# Designing a minibinder against a DUF302 protein

The target was a DUF302 domain-containing protein from Bacillaceae, possibly one domain of it. Its site combined strands with neighbouring helices and loops.

Target sequence: MYHYVVTSEKSAAELKDALYEVVPTIQFGILGELDLMAIMQKKGVDYNQASYAFEVCNPKRAKALIDQNPLAHMFLPCKVMIYEVDGTTHIGMPRPSTQAKMLEDDMLIELAKEVEDILIGAIDQIK

Starting binder, a helical design of 94 residues: SNELIEELIELIEEEIEVFKDMAEFMAENDPLDNIEEYKKYRKETADLQNEIAVVFLDILEEVDDLDDRIFAMELMSQARQERFEIFLAKFEAN

This is the structural model for those sequences.
Amino acid sequence: MYHYVVTSEKSAAELKDALYEVVPTIQFGILGELDLMAIMQKKGVDYNQASYAFEVCNPKRAKALIDQNPLAHMFLPCKVMIYEVDGTTHIGMPRPSTQAKMLEDDMLIELAKEVEDILIGAIDQIK
Amino acid sequence: SNELIEELIELIEEEIEVFKDMAEFMAENDPLDNIEEYKKYRKETADLQNEIAVVFLDILEEVDDLDDRIFAMELMSQARQERFEIFLAKFEAN
């Protein structure tokens, strides 16, 4: 499956605050954040549901992936999304293991799965 | 226009400086023991990153010169790479 996505009773803003608090506990940081709703509205696109994109990274694990296969650069840093659909908040990510499977490198898949499981644990904790 | 590209450069330079300060803060402190300062850095960097995105999209829509649009794309790519490098260095230097 390409993605891991779950729903939450929290608002998108509450999940964003929770994401910022949980990622240091798993040795990740947030390298980038975009508020896609705000950007679309400033550009005149009519879109009124929260939509956030985050780039997250664990430096040691990123290096391990790149050392195993330099093509890992193509899917790093990892992406986490928080968005609303008809009043329901979603949080999720594309699965690093699926991206690694496209490279057909079994050890890379295993390393990517470890990162994926850590991020799933964090998402499940804050949802 | 030339003005939008100059604005993009200025915002990127400002964001990278704040990002460096945040990386230094995180190297010297546990963010969870300094939550107010951590939230301040995350807000400052996020606000600048979103402003950069809007100006970049303005360039793609309003600047006719292809070389100028390519240059703006290269600036965005260089900024992303620099943030990644600053973050990776955190574990070795700080």

The site included the target's strand from Gly29 to Asp35, helical surfaces around Tyr20 and Ile39, and a largely nonpolar patch around Cys57 and Pro59. All structures were computed, and each replacement's effect on binding was predicted rather than measured.

Each trial was compared with the parent sequence, meaning the best design up to that point. The first parent could not be placed reliably on the target.

## 1. Y38H and V54I

Together, Y38H and V54I in binder helix 2 ranked worse and were dropped. Histidine offered a smaller, more polar ring, while isoleucine added a carbon to a branched side chain. Neither design had a dependable placement, so contacts could not explain the result.

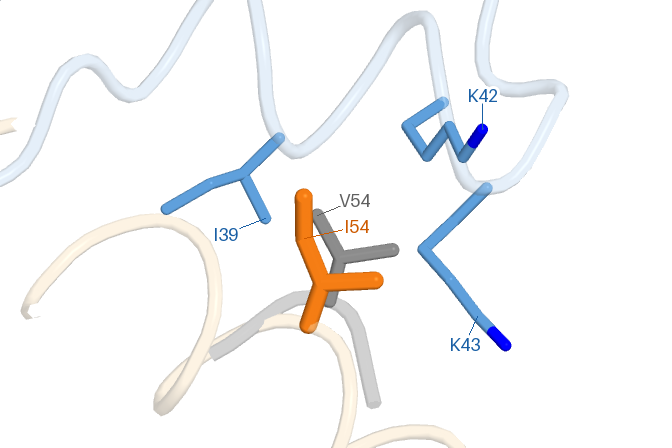
V54I near target Ile39, Lys42 and Lys43, with the old side chain gray, the new one orange and target residues blue. The close-ups each come from a single predicted structure, whose polar contacts are dashed; the discussion ignores those that don't recur across predictions.

## 2. L32D

The replacement L32D, in the loop after binder helix 1, ranked worse. It exchanged a nonpolar side chain for a short, negatively charged one. The binder's position remained uncertain, leaving no contact to account for the decline, and the starting design stayed the parent.

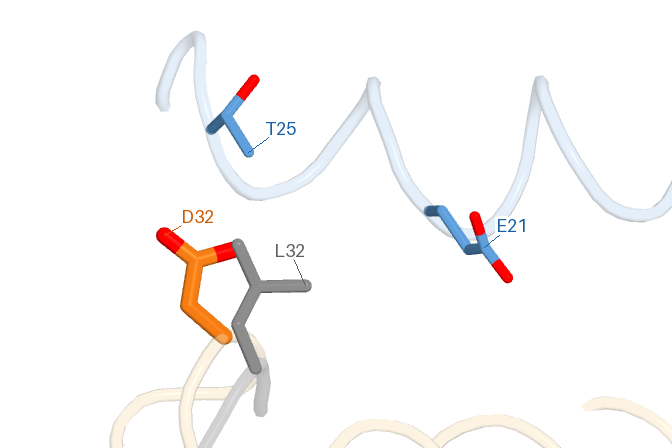
L32D with target Glu21 and Thr25.

## 3. L66E and E92L

With L66E and E92L in helix 3, the design ranked far better. It now adopted a well-defined position, with binder Leu92 against target Pro59, Lys60 and Lys63. Leucine suits such a surface because the proline ring and the lysine stems are hydrocarbon.

Binder Glu66 made no lasting target contact, and its charge may have suited exposure to water. The trial could not divide the credit, and both replacements entered the parent sequence.

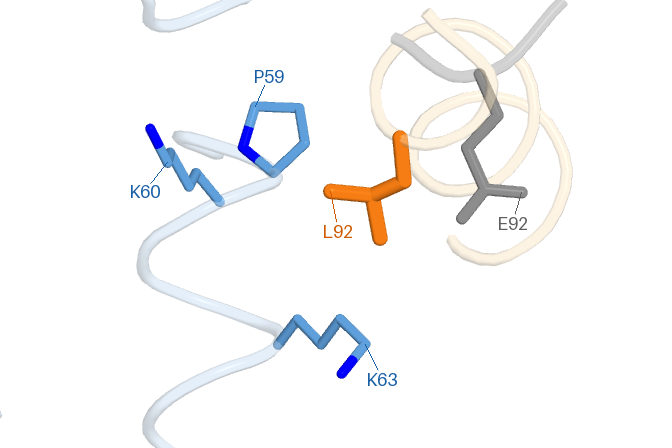
E92L with target Pro59, Lys60 and Lys63.

## 4. L88A

L88A, in helix 3, ranked far worse and was discarded. Alanine still touched target Pro59, as leucine had, but probably covered less of its ring. Distant contacts also shifted: binder Arg42 left target Ile30 and paired with Asp17, while binder Lys39 lost its salt bridge to target Glu21. The bulk of leucine may therefore have helped seat the whole binder.

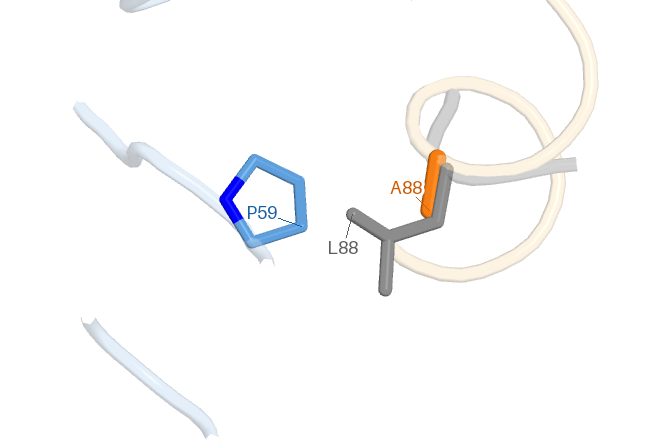
L88A beside target Pro59, with the old binder laid onto the new pose.

## 5. Y38F and L92Q

Combining Y38F in helix 2 with L92Q in helix 3 gave a design that ranked far worse. It no longer had a reliable placement. In the parent, binder Tyr38 lay against target Tyr20 and Pro24 and hydrogen-bonded to the Tyr20 backbone. Phenylalanine lacked the hydroxyl for that bond, while glutamine put a polar amide where binder Leu92 had met the target's Pro59 patch. Either change could have been responsible, and neither was kept.

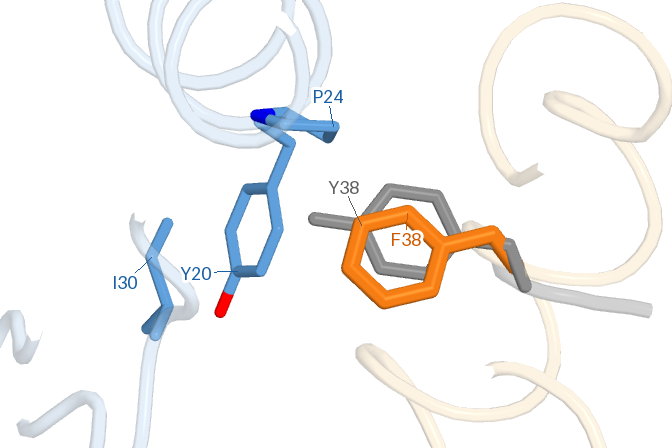
Y38F with target Tyr20, Pro24 and Ile30.

## 6. R42K and Q81M

R42K in helix 2 and Q81M in helix 3 ranked worse as a pair, leaving the parent unchanged. Binder Arg42 had rested on target Tyr20 and Ile30, hydrogen-bonded to the Ile30 backbone and formed a salt bridge with Glu33. Lysine retained only Tyr20 of these partners and paired with target Asp17 instead.

Neither residue at binder position 81 steadily touched the target. Losing arginine's branched, hydrogen-bonding tip was thus the likelier cause, although it was not isolated here.

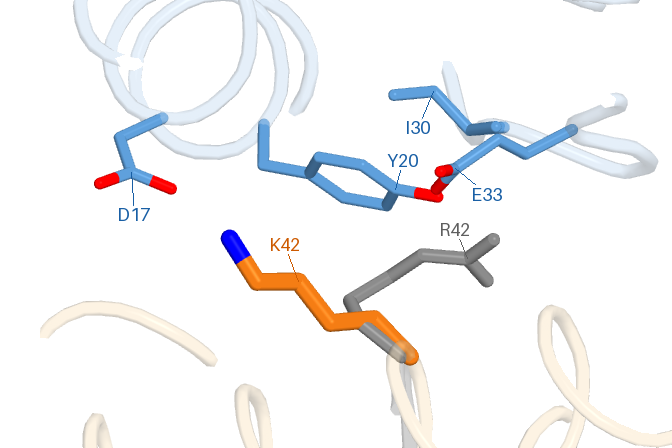
R42K with target Asp17, Tyr20, Ile30 and Glu33.

## 7. R42L

On its own, R42L ranked worse. Leucine preserved the nonpolar contacts with target Tyr20 and Ile30 but could supply neither the backbone hydrogen bond nor the salt bridge to Glu33. Nearby, binder Tyr38 lost its hold on target Tyr20. Packing alone appeared insufficient in this part of helix 2, and arginine stayed.

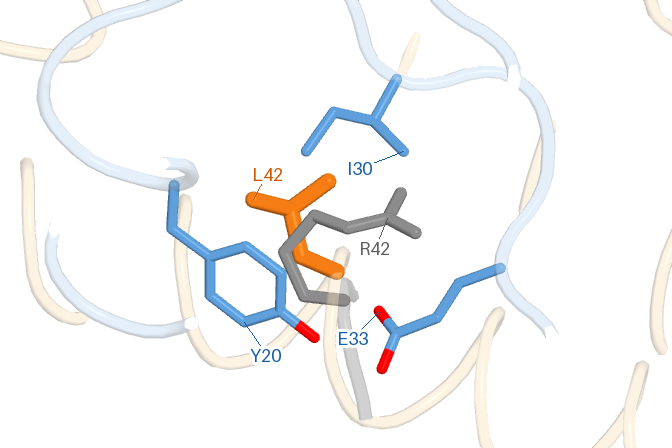
R42L with target Tyr20, Ile30 and Glu33.

## 8. M22V

The design carrying M22V in helix 1 ranked worse and was set aside. Binder Met22 had only grazed target Ile30, and the shorter valine made no persistent contact. Reduced reach may have mattered, as may valine's weaker preference for helices.

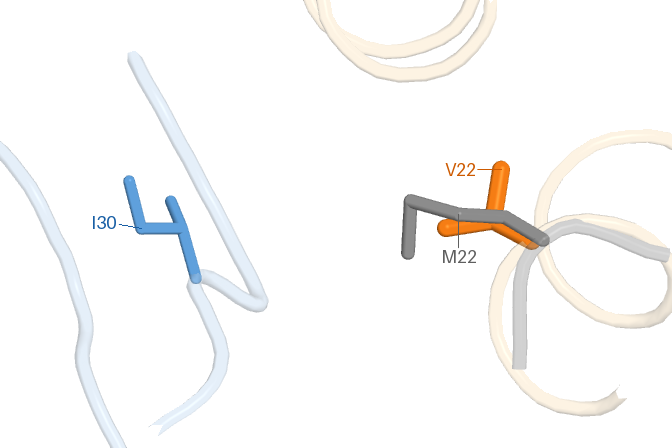
M22V with target Ile30.

## 9. F87Y

F87Y, in helix 3, ranked better and joined the parent sequence. Tyrosine kept the contacts that phenylalanine had made with target Gly29, Leu31, Cys57 and Pro59, while binder Phe84 gained one with target Pro77. No hydrogen bond to the target appeared for the added hydroxyl, so the benefit may have come from a subtle adjustment in packing.

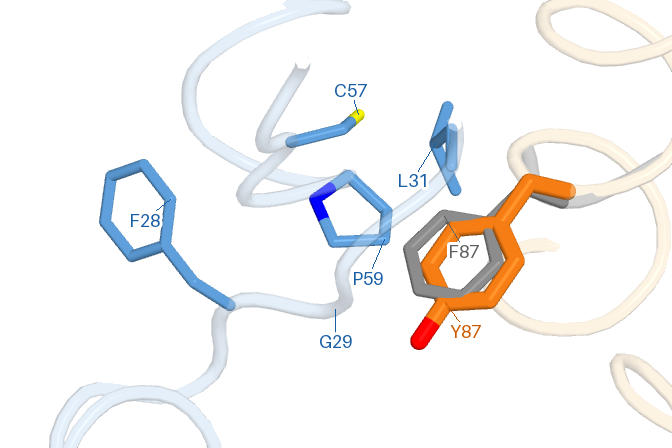
F87Y with target Phe28, Gly29, Leu31, Cys57 and Pro59.

## 10. L32N

The loop replacement L32N ranked far worse and was not kept. Binder Leu32 had leaned on target Glu21, whereas asparagine only brushed Glu21 and Thr25. Even a charged residue such as glutamate has a hydrocarbon stem, and leucine probably covered it better than a short polar side chain could.

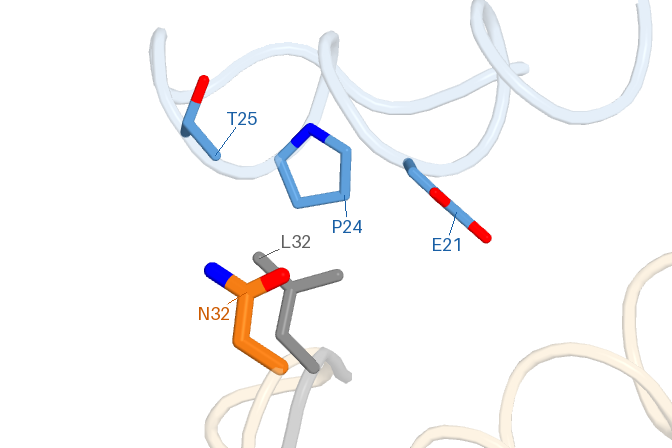
L32N with target Glu21, Pro24 and Thr25.

## 11. Y87L

After Y87L in helix 3, the design ranked far worse. Leucine still reached target Gly29 and Leu31, but no longer Cys57 or Pro59. Binder Phe84 also lost target Ala62 and Ile66, and new contacts elsewhere did not compensate. An aromatic ring seemed necessary to span this patch, and tyrosine was retained.

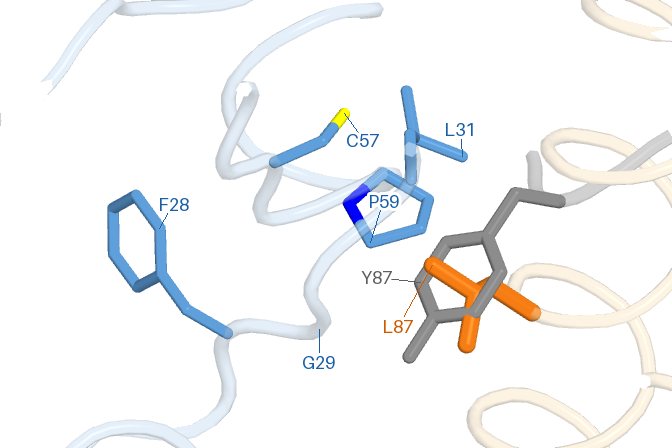
Y87L with target Phe28, Gly29, Leu31, Cys57 and Pro59.

## 12. L92V

L92V, near the end of helix 3, ranked far worse and was dropped. Valine touched target Pro59 but lost Lys60 and Lys63, although binder Tyr87 gained a hydrogen bond to the target's Gly29 backbone. Since both side chains were nonpolar, leucine's length or shape probably mattered. This also supported a role for E92L in trial 3.

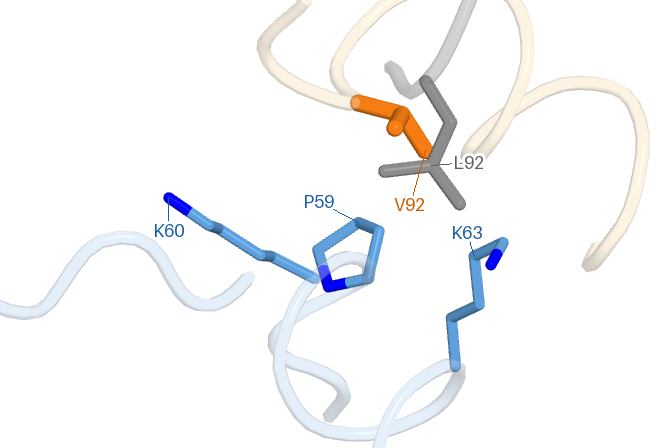
L92V with target Pro59, Lys60 and Lys63.

## 13. R42F

Introducing R42F into helix 2 made the design rank far worse. Phenylalanine spread across target Tyr20, Pro24, Gly29 and Ile30 but gave up arginine's bonds to the Ile30 backbone and Glu33. Binder Tyr38 again came away from target Tyr20.

Lysine, leucine and phenylalanine had all lost the same polar interactions, suggesting that neither charge nor broad packing could substitute for them. Arginine remained in the parent.

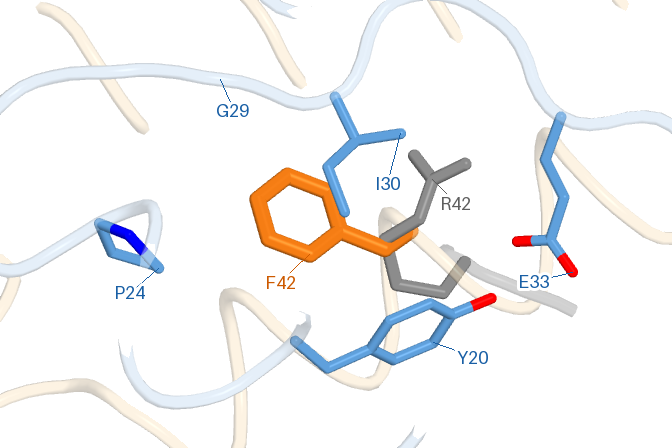
R42F with target Tyr20, Pro24, Gly29, Ile30 and Glu33.

## 14. E61D and R80M

E61D in helix 2 with R80M in helix 3 ranked about the same, so the parent stood. The shorter aspartate preserved the salt bridge to target Lys43. Methionine lost arginine's salt bridge to target Glu55 and scarcely reached that residue. The latter bridge appeared dispensable, unless the two replacements had offsetting effects.

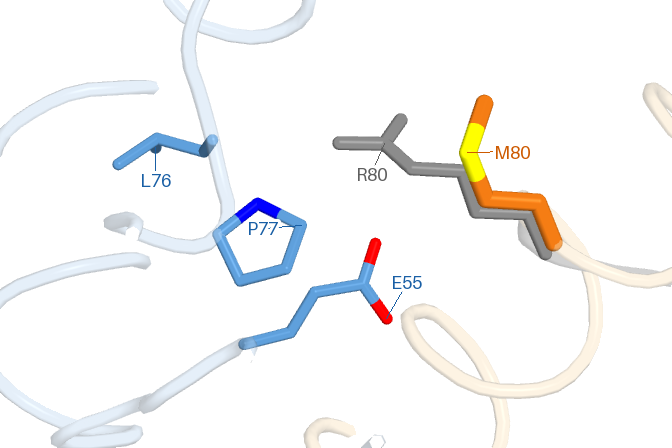
R80M with target Glu55, Leu76 and Pro77.

## 15. M22Y

With M22Y in helix 1, the design ranked better and became the parent. Where methionine had made only glancing contact, tyrosine lay against target Ile30 and hydrogen-bonded to its backbone. Binder Ala53 also gained contact with target Ile39. Given the earlier result with valine, this position seemed to favor a long side chain able to meet both the nonpolar and polar parts of the strand.

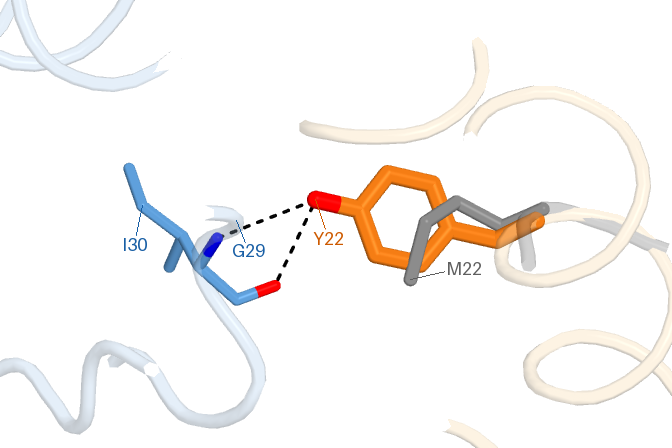
M22Y with target Gly29 and Ile30.

## 16. F19R

F19R, in helix 1, ranked far worse and was discarded. Phenylalanine had rested against target Leu31, and arginine exchanged that packing for a hydrogen bond to its backbone. Meanwhile, binder Gln49 lost its own bond to the same backbone. The replacement plausibly sacrificed nonpolar coverage and introduced a charge, merely to trade one hydrogen bond for another.

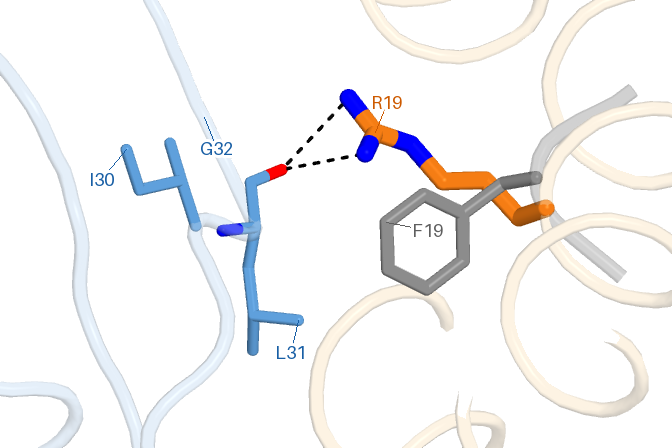
F19R with target Ile30, Leu31 and Gly32.

## 17. L32D and F91D

The combination of L32D in the loop and F91D in helix 3 ranked worse, and neither was adopted. Binder Leu32 had contacted target Glu21 and Pro24, whereas aspartate only skimmed Thr25. Binder Asp91 still met target Pro59, but set a charge beside a nonpolar ring. The effects could not be separated, although both earlier polar replacements at binder position 32 had also lowered the ranking.

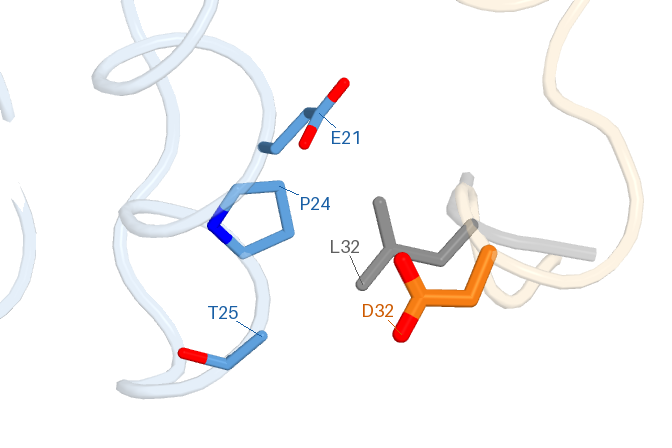
L32D with target Glu21, Pro24 and Thr25.

## 18. R83F

The helix 3 replacement R83F ranked far worse and was not kept. Binder Arg83 had only lightly touched target Leu31 and Glu55, and phenylalanine found no steady partner. Binder Arg80 gained a hydrogen bond to the target's Leu31 backbone but stopped packing against Glu55. These modest changes did not explain so large a decline, though a positive charge near target Glu55 may have helped.

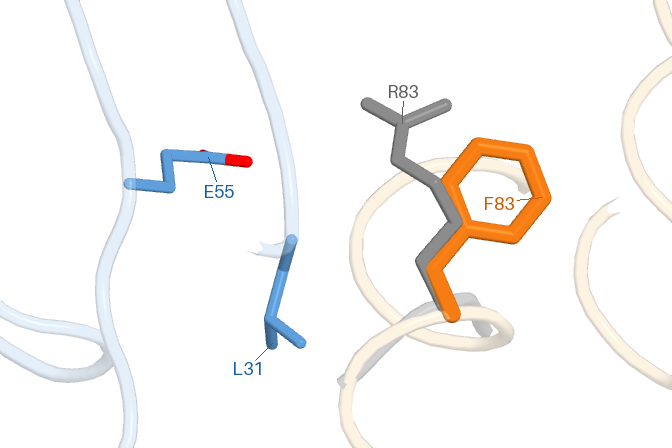
R83F with target Leu31 and Glu55.

## The resulting design

The best design came from trial 15 and carried M22Y, L66E, F87Y and E92L. It ranked far better than the start, and its interface was predicted with confidence.

Final sequence: SNELIEELIELIEEEIEVFKDYAEFMAENDPLDNIEEYKKYRKETADLQNEIAVVFLDILEEVDDEDDRIFAMELMSQARQERFEIYLAKFLAN

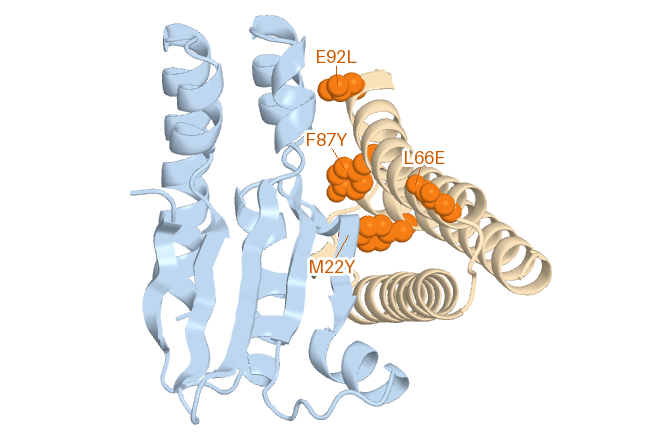
The whole final complex, with the target pale blue, the binder pale orange and side chains that differ from the start as orange spheres.

## What this target wanted from a binder

Around target Pro59, the predictions favored substantial nonpolar side chains on helix 3: leucines at binder positions 88 and 92 and an aromatic ring at 87, preferably tyrosine. Binder Phe84 and Phe91 completed that surface, though neither was tested alone.

Along the target's strand, they favored binder Phe19 for packing, and Tyr22 and Arg42 for packing combined with backbone hydrogen bonds. Binder Gln49 and Asn50, never varied, also bonded to this backbone. On the flanks, binder Leu32 and Tyr38 covered the helix around target Pro24, while acidic binder residues at 58 and 61 paired with target Lys43.

The predictions argued against smaller side chains at binder positions 22, 87, 88 and 92, short polar residues at 32, arginine at 19 and phenylalanine at 83. At binder position 42, they disfavored every replacement tried, even one that touched more of the target.